Client: What surface does this minibinder cover on its target, a bacterial Impact N-terminal domain-containing protein?

The target is: MADEHYFYSVGRQRIKMIKIKRSVFVCTLDHVESIEKAKAFISRISKANKTATHNCWAYILGEKGGVFHSSDAGEPSGTAGKPMLNILKNYHMTQTAAVVTRYFGGVKLGVRGLMDAYAESVKQTIDMEELKKLTQTICLEIQLPYGVNDIVINLLKPLQARILNTVYTERIVHHIEIETNRYAQVENLLMEFQSQGKLNFQVLPDQGN

The starting binder is: DAITKEDVKAYGLTAEEFLEAAKELLEEYGKQLAGFYKRAKAKHGNDMEAVAAFLKREGINIDLEEVREIAERRRRQ

Structure prediction before any mutation:
Amino acid sequence: MADEHYFYSVGRQRIKMIKIKRSVFVCTLDHVESIEKAKAFISRISKANKTATHNCWAYILGEKGGVFHSSDAGEPSGTAGKPMLNILKNYHMTQTAAVVTRYFGGVKLGVRGLMDAYAESVKQTIDMEELKKLTQTICLEIQLPYGVNDIVINLLKPLQARILNTVYTERIVHHIEIETNRYAQVENLLMEFQSQGKLNFQVLPDQGN
Amino acid sequence: DAITKEDVKAYGLTAEEFLEAAKELLEEYGKQLAGFYKRAKAKHGNDMEAVAAFLKREGINIDLEEVREIAERRRRQ
Repeated sequence: MADEHYFYSVGRQRIKMIKIKRSVFVCTLDHVESIEKAKAFISRISKANKTATHNCWAYILGEKGGVFHSSDAGEPSGTAGKPMLNILKNYHMTQTAAVVTRYFGGVKLGVRGLMDAYAESVKQTIDMEELKKLTQTICLEIQLPYGVNDIVINLLKPLQARILNTVYTERIVHHIEIETNRYAQVENLLMEFQSQGKLNFQVLPDQGN
Repeated sequence: DAITKEDVKAYGLTAEEFLEAAKELLEEYGKQLAGFYKRAKAKHGNDMEAVAAFLKREGINIDLEEVREIAERRRRQ
């Protein structure tokens, strides 16, 4: 139930080569965070495979996969890009681009056969490894005296707060990362300590990559 | 399963012939797959099974019939 509102990408580039009725389909799948990055990825793979019969592609972007585009790249309309995109959508993916490079093997597959082959090529590439769950997070800085540190950290453990960095001086300063859907619970806990004068905290701006 | 020395021998090839033909095969598919061969070779040298395992792990499936065809073509030259 909780995982139904998460979206997924890949942690690294994947490649899978399959053969269907003497045609070879090579899917290259990667994480891309923008349209510019998706287009650069597609261009790089297409140029690396210029001798291929077709370099078909799809990408899906946005927090909820709401920005997408695909291309049949010279295959019959609707036989490549859309089947590929449908697989990405079925796996709840975003921030992902796929290129399927086809080398024709002398045996025609027909419209249904092409649709199935492009879909299968993407599907098998996704299935090579587990997908990376994409989580939205909030970063907090908390500043607390030594005497309450262990208590607060232990209370944050069940909320799956992740300590990114700690600076120990006269006060302990933690930078922590929390899934957005858990922030209300963390805020309530920290506000209780803050109201007693036992710590201060603030939301940090996104550190962007 | 990754290609073994026994598989290659069953196709009438030496390890050396397999590596040379596999290189040519992947180069025919384009720069992307040729790059994976170069990386495999750089890591594992002439260890045929290690190269084959690297390629398999990376998602590159070598068809031994195609490799044999290339190796036979090379022998005629």

Consultant: It covers a strand surface bearing target I15, M17, V24, V26 and Y103, plus a neighboring helix around A48. Every structure and outcome here reflects a computed view of the interface, not an experiment.

Client: The start is our first incumbent, the best design so far. What about E28Q+Y29A? Binder E28 grazes target T51, while Y29 rests against target M17, V24 and Y103.

Consultant: This candidate is predicted to impair binding. It has no reliable placement; losing the large ring may be responsible, but neither swap is isolated.

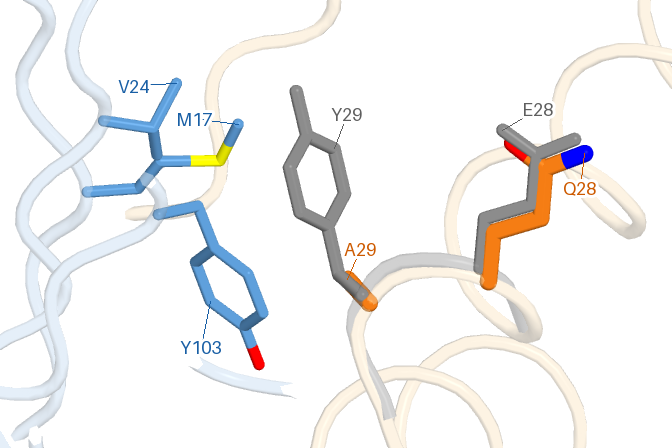
E28Q+Y29A is laid onto the earlier pose, with old side chains gray, new ones orange, and target M17, V24 and Y103 blue. Each close-up shows one of several predicted models, with close polar atoms joined by dashes; the text follows the consensus of the predictions, so the two can differ.

Client: And Y29L+E58Y+G59D+E66Y? Besides that tyrosine, it changes G59, backbone-bonded to target M17, and glutamates brushing target R12, I15, M128 and K19.

Consultant: The combination is predicted to impair binding. Its position is uncertain, so contacts cannot explain why.

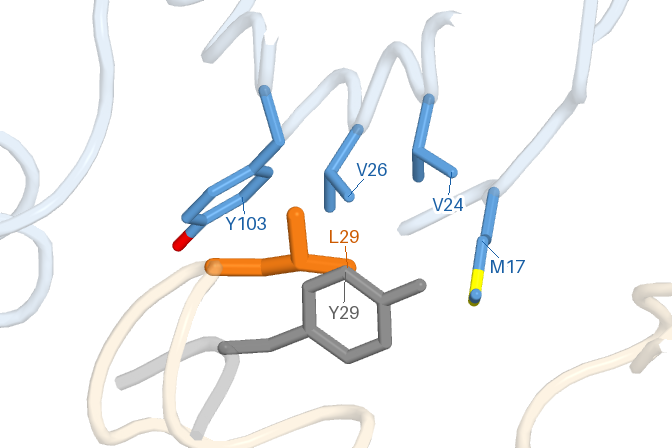
Y29L is laid onto the earlier pose beside target M17, V24, V26 and Y103.

Client: What of E28Q+L33V? E28 lies by target T51, and L33 leans on target V26.

Consultant: It is predicted to improve binding greatly and becomes the incumbent. V33 keeps the V26 contact, and Q28 skims target Y103. Binder L26 now meets target M17, G30 hydrogen-bonds to target Y103, and Q32 trades its bond to target N49 for Q13. The smaller valine may let its neighbors settle closer, though either swap could contribute.

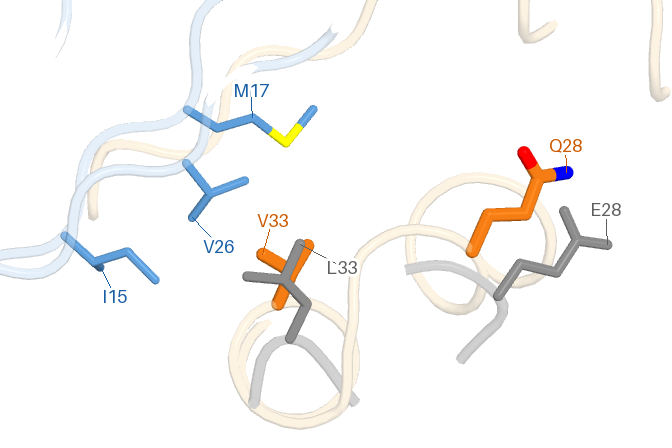
E28Q+L33V is shown with target I15, M17 and V26.

Client: Binder E66 now forms a salt bridge with target K19. What does E66D do?

Consultant: This swap is predicted to improve binding and is carried forward. The bridge persists, perhaps held more economically by the shorter, less flexible aspartate.

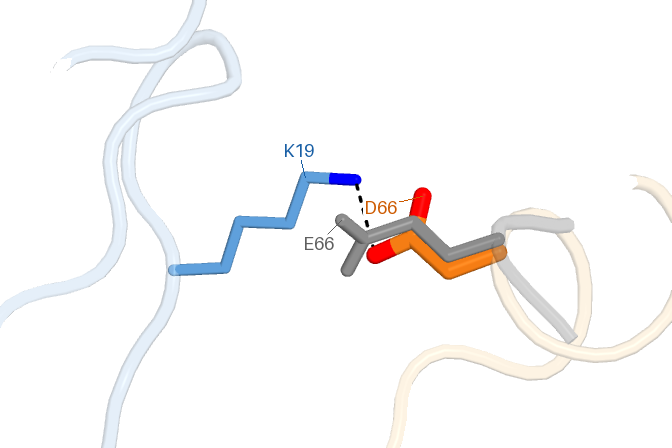
E66D appears beside target K19.

Client: How about Q32I+N61E? Q32 hydrogen-bonds to target Q13 and T28 and touches I15; N61 bonds to target M17's backbone.

Consultant: The pair is predicted to impair binding. I32 contacts target I45 and A48, and E61 forms a salt bridge with target K16. These gains apparently fail to repay the lost hydrogen bonds.

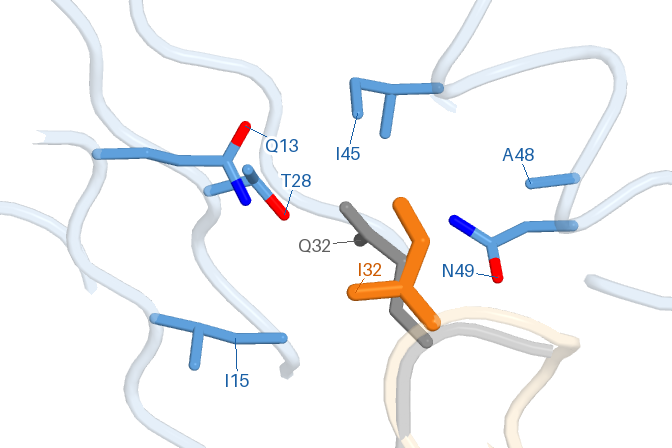
Q32I is drawn among target Q13, I15, T28, I45 and A48.

Client: And V33T, where valine nestles against target M17 and V26?

Consultant: That is predicted to impair binding. Threonine only brushes those residues, although binder K31 gains contact with target A48. Since threonine resembles valine in shape, its hydroxyl probably suits this nonpolar patch poorly.

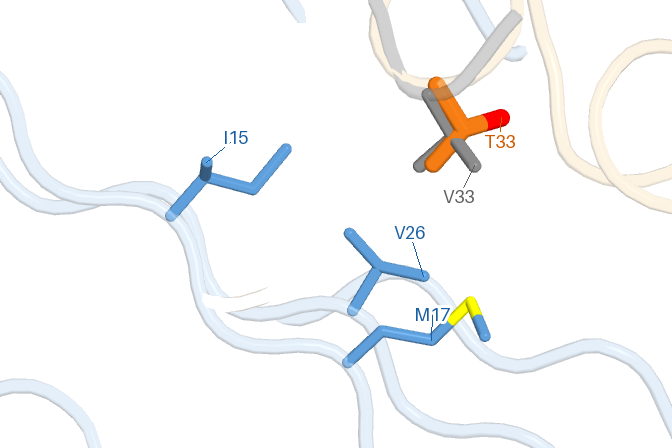
V33T is shown with target I15, M17 and V26.

Client: Binder G30 has a backbone hydrogen bond to target Y103. What happens with G30L?

Consultant: Leucine is predicted to impair binding. It keeps that bond and reaches target V26, I45, A48 and N49, while binder Q28 gains a bond to target T51. However, binder Y29 and Q32 lose bonds to target Y103 and T28, respectively, suggesting that the added bulk displaces its neighbors.

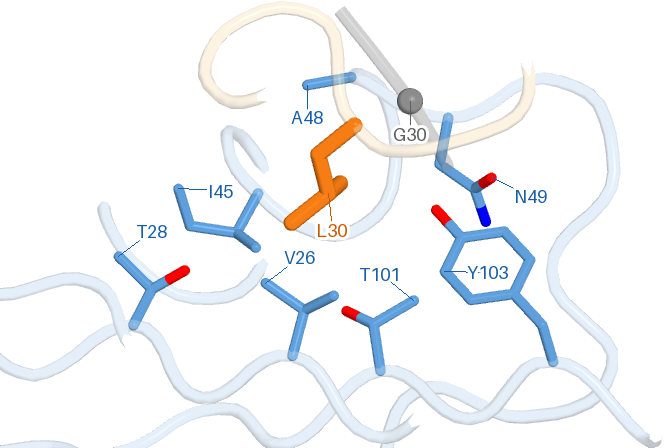
G30L appears among target V26, I45, A48, N49 and Y103.

Client: Consider Q32V+R57Y+D63A+D66E. Q32 bonds to target Q13 and T28, R57 grazes target M128, and both aspartates pair with target K19.

Consultant: This candidate is predicted to impair binding severely. No dependable arrangement emerges. Removing polar partners at two sites is a plausible cause, but the swaps cannot be separated.

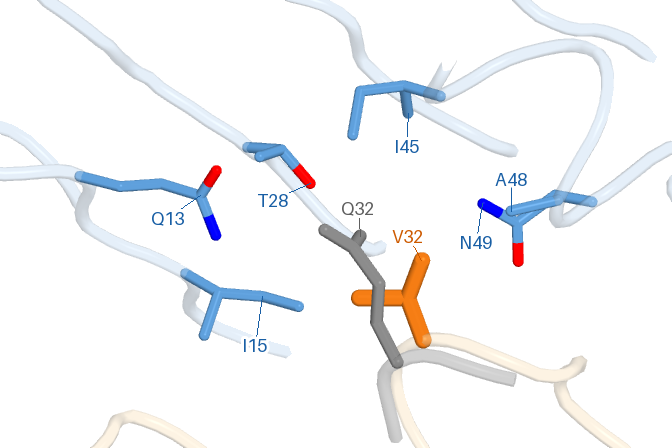
Q32V is shown with target Q13, I15, T28 and N49.

Client: What about K9E+Y29F+K31G+N61E? K9 has no lasting contact, Y29 covers target M17, V24 and Y103, and K31 and N61 pair backbones with target A48 and M17.

Consultant: Together they are predicted to impair binding greatly. F29 preserves tyrosine's contacts and E9 stays unengaged, but G31 and E61 lose the backbone bonds, which seems the likelier cost.

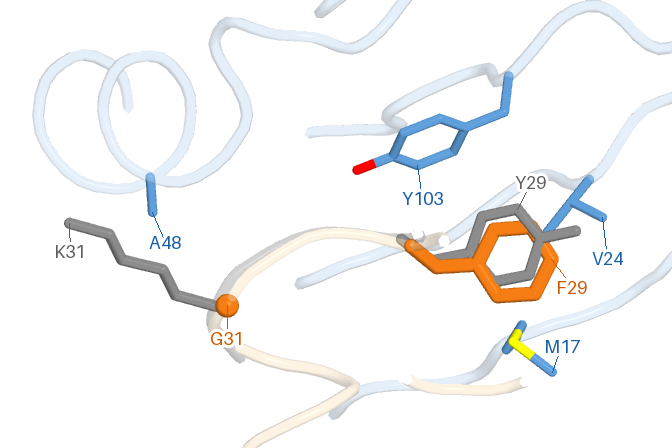
Y29F+K31G is drawn with target M17, V24, A48 and Y103.

Client: And K31F alone, at that backbone bond to target A48?

Consultant: It is predicted to impair binding. F31 merely skims A48, while binder E69 gains a salt bridge with target R22. The lost bond may matter more: a side-chain swap can disturb even a backbone contact.

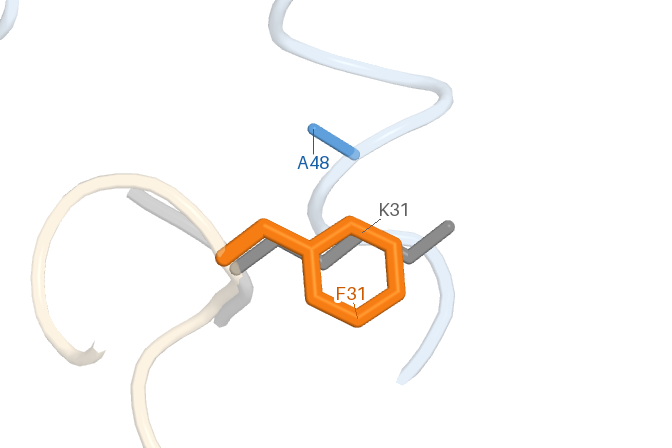
K31F appears beside target A48.

Client: How does Y29V+Q32T+R57F+E58Y fare? It replaces the ring on target M17, V24 and Y103, the glutamine bonded to target Q13 and T28, and two residues brushing target M128.

Consultant: The set is predicted to impair binding sharply, leaving the binder's placement unresolved. Valine and threonine may be too short to reach the old partners.

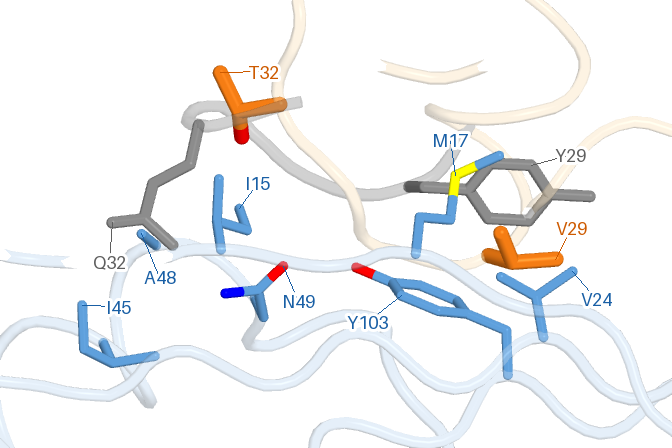
Y29V+Q32T is laid onto the earlier pose near target I15, M17, V24 and Y103.

Client: What does V33N do at valine's contact with target M17 and V26?

Consultant: Asparagine is predicted to impair binding greatly, with no trustworthy docking. Alongside threonine, it suggests that this position needs a nonpolar side chain.

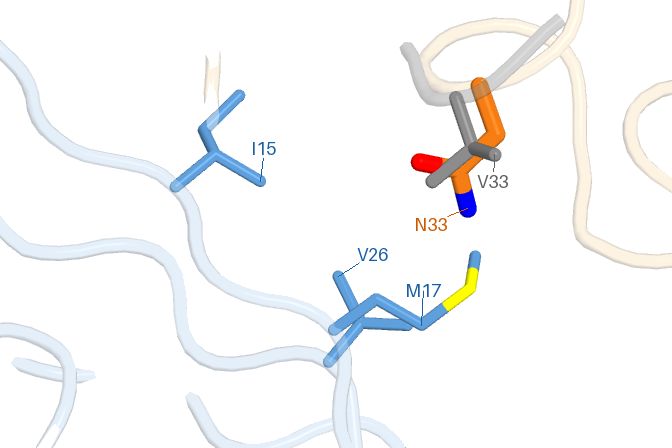
V33N is shown with target I15, M17 and V26.

Client: And Y29V+G30S+E58Y+D63Q? Y29 and G30 bond to target Y103, E58 grazes target I15 and M128, and D63 pairs with target K19.

Consultant: These swaps are predicted to impair binding severely. The bound geometry is unclear, so blaming the lost ring or charge remains a guess.

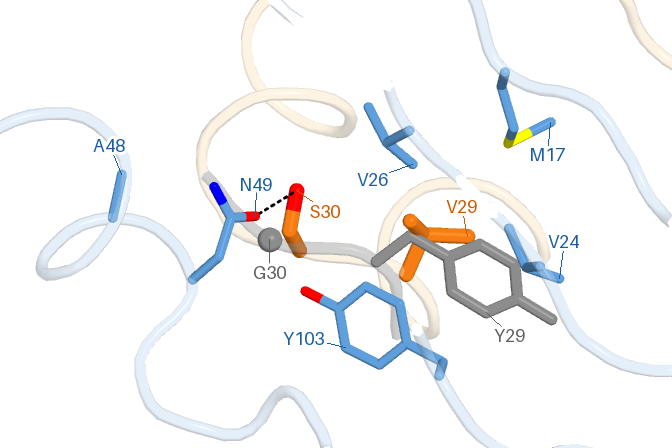
Y29V+G30S appears with target M17, V24, A48 and Y103.

Client: What about Y29I+K31E, changing the tyrosine on target M17, V24 and Y103 and the lysine backbone-bonded to target A48?

Consultant: This pair is predicted to impair binding greatly. I29 keeps target M17 and Y103 but misses V24, and E31 hardly reaches A48. Binder G30 loses its Y103 bond, though Q32 gains one to target N49. The segment probably sits less snugly.

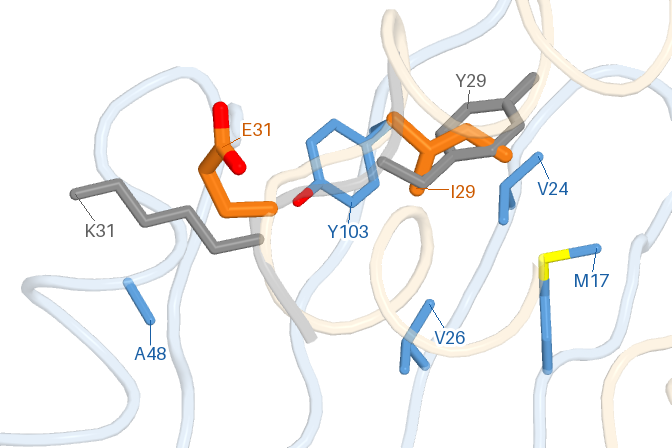
Y29I+K31E is drawn with target M17, V24, A48 and Y103.

Client: How about Y29M+F36I+N61F+D66E? Y29 has those same partners, F36 rests on target I15, N61 bonds to target M17, and D66 pairs with target K19.

Consultant: The candidate is predicted to improve binding and becomes the incumbent. The binder shifts: M29 lies against target K16, M17 and V26, while F61 pairs backbones with target I15 and contacts K16 and M128. I36 and E66 make only glancing contact. Binder Q28 gains target K19, and Q32 gains target A48 and N49, as binder L26, G30 and K31 lose earlier contacts. Flexible methionine and the new ring may support this different seating, but no swap earns individual credit.

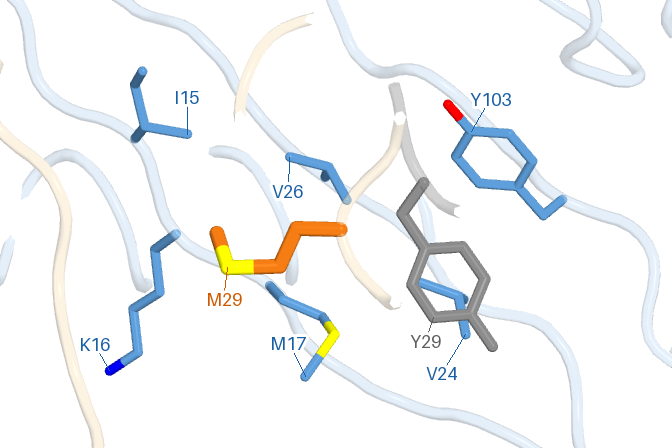
Y29M is shown among target K16, M17, V24, V26 and Y103.

Client: And M29I+F61R? M29 touches target K16, M17 and V26; F61 engages target I15, K16 and M128.

Consultant: That is predicted to impair binding greatly, and no convincing placement remains. Branched isoleucine may fit poorly, or target K16 may repel arginine.

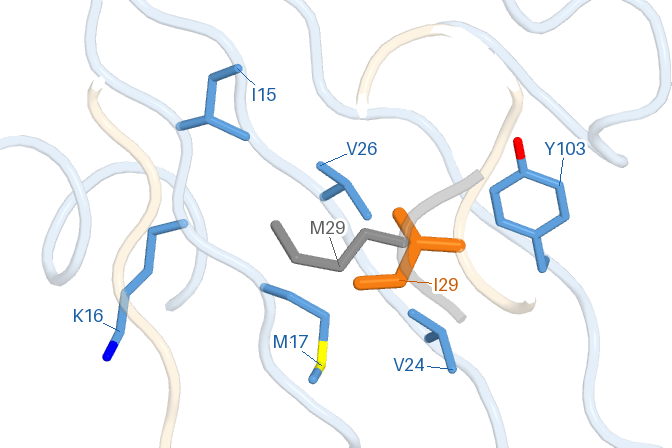
M29I appears with target K16, M17 and V26.

Client: Which design is best overall?

Consultant: The incumbent carrying E28Q+Y29M+L33V+F36I+N61F, with position 66 back at glutamate. Relative to the start, it is predicted to improve binding greatly, and its interface is confidently modelled.

Its sequence is: DAITKEDVKAYGLTAEEFLEAAKELLEQMGKQVAGIYKRAKAKHGNDMEAVAAFLKREGIFIDLEEVREIAERRRRQ

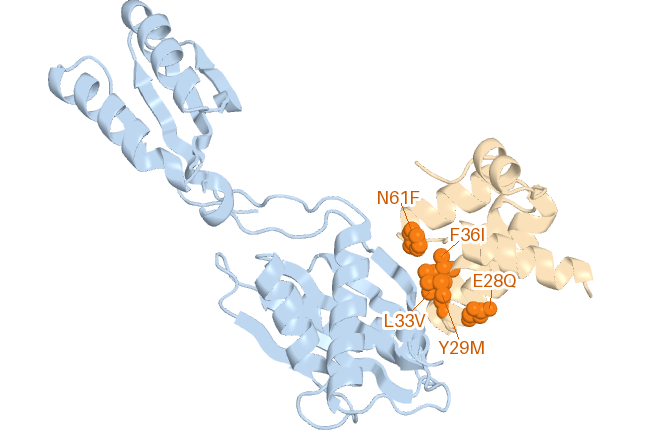
The final complex shows the target pale blue, the binder pale orange, and side chains differing from the start as orange spheres.

Client: So what does this target want from a binder?

Consultant: The predictions favor nonpolar cover over target I15, M17 and V26, bordered by hydrogen bonds. Binder position 33 gives the clearest evidence, favoring compact, nonpolar valine. The best design combines it with flexible methionine at 29, aromatic phenylalanine at 61, and glutamines at 28, bonding to target K19, and 32, bonding to target T28 and N49. Binder G59 and F61 pair backbones with target I15, I60 rests against it, and K56 forms a salt bridge with target E129.

The predictions disfavor polar side chains at 33 and, in the earlier seating, bulk at 30 or swaps that loosen the backbone bond at 31. Small or branched residues at 29, replacements for Q32, and charges at 61 also look worth avoiding, though that evidence comes only from combined swaps.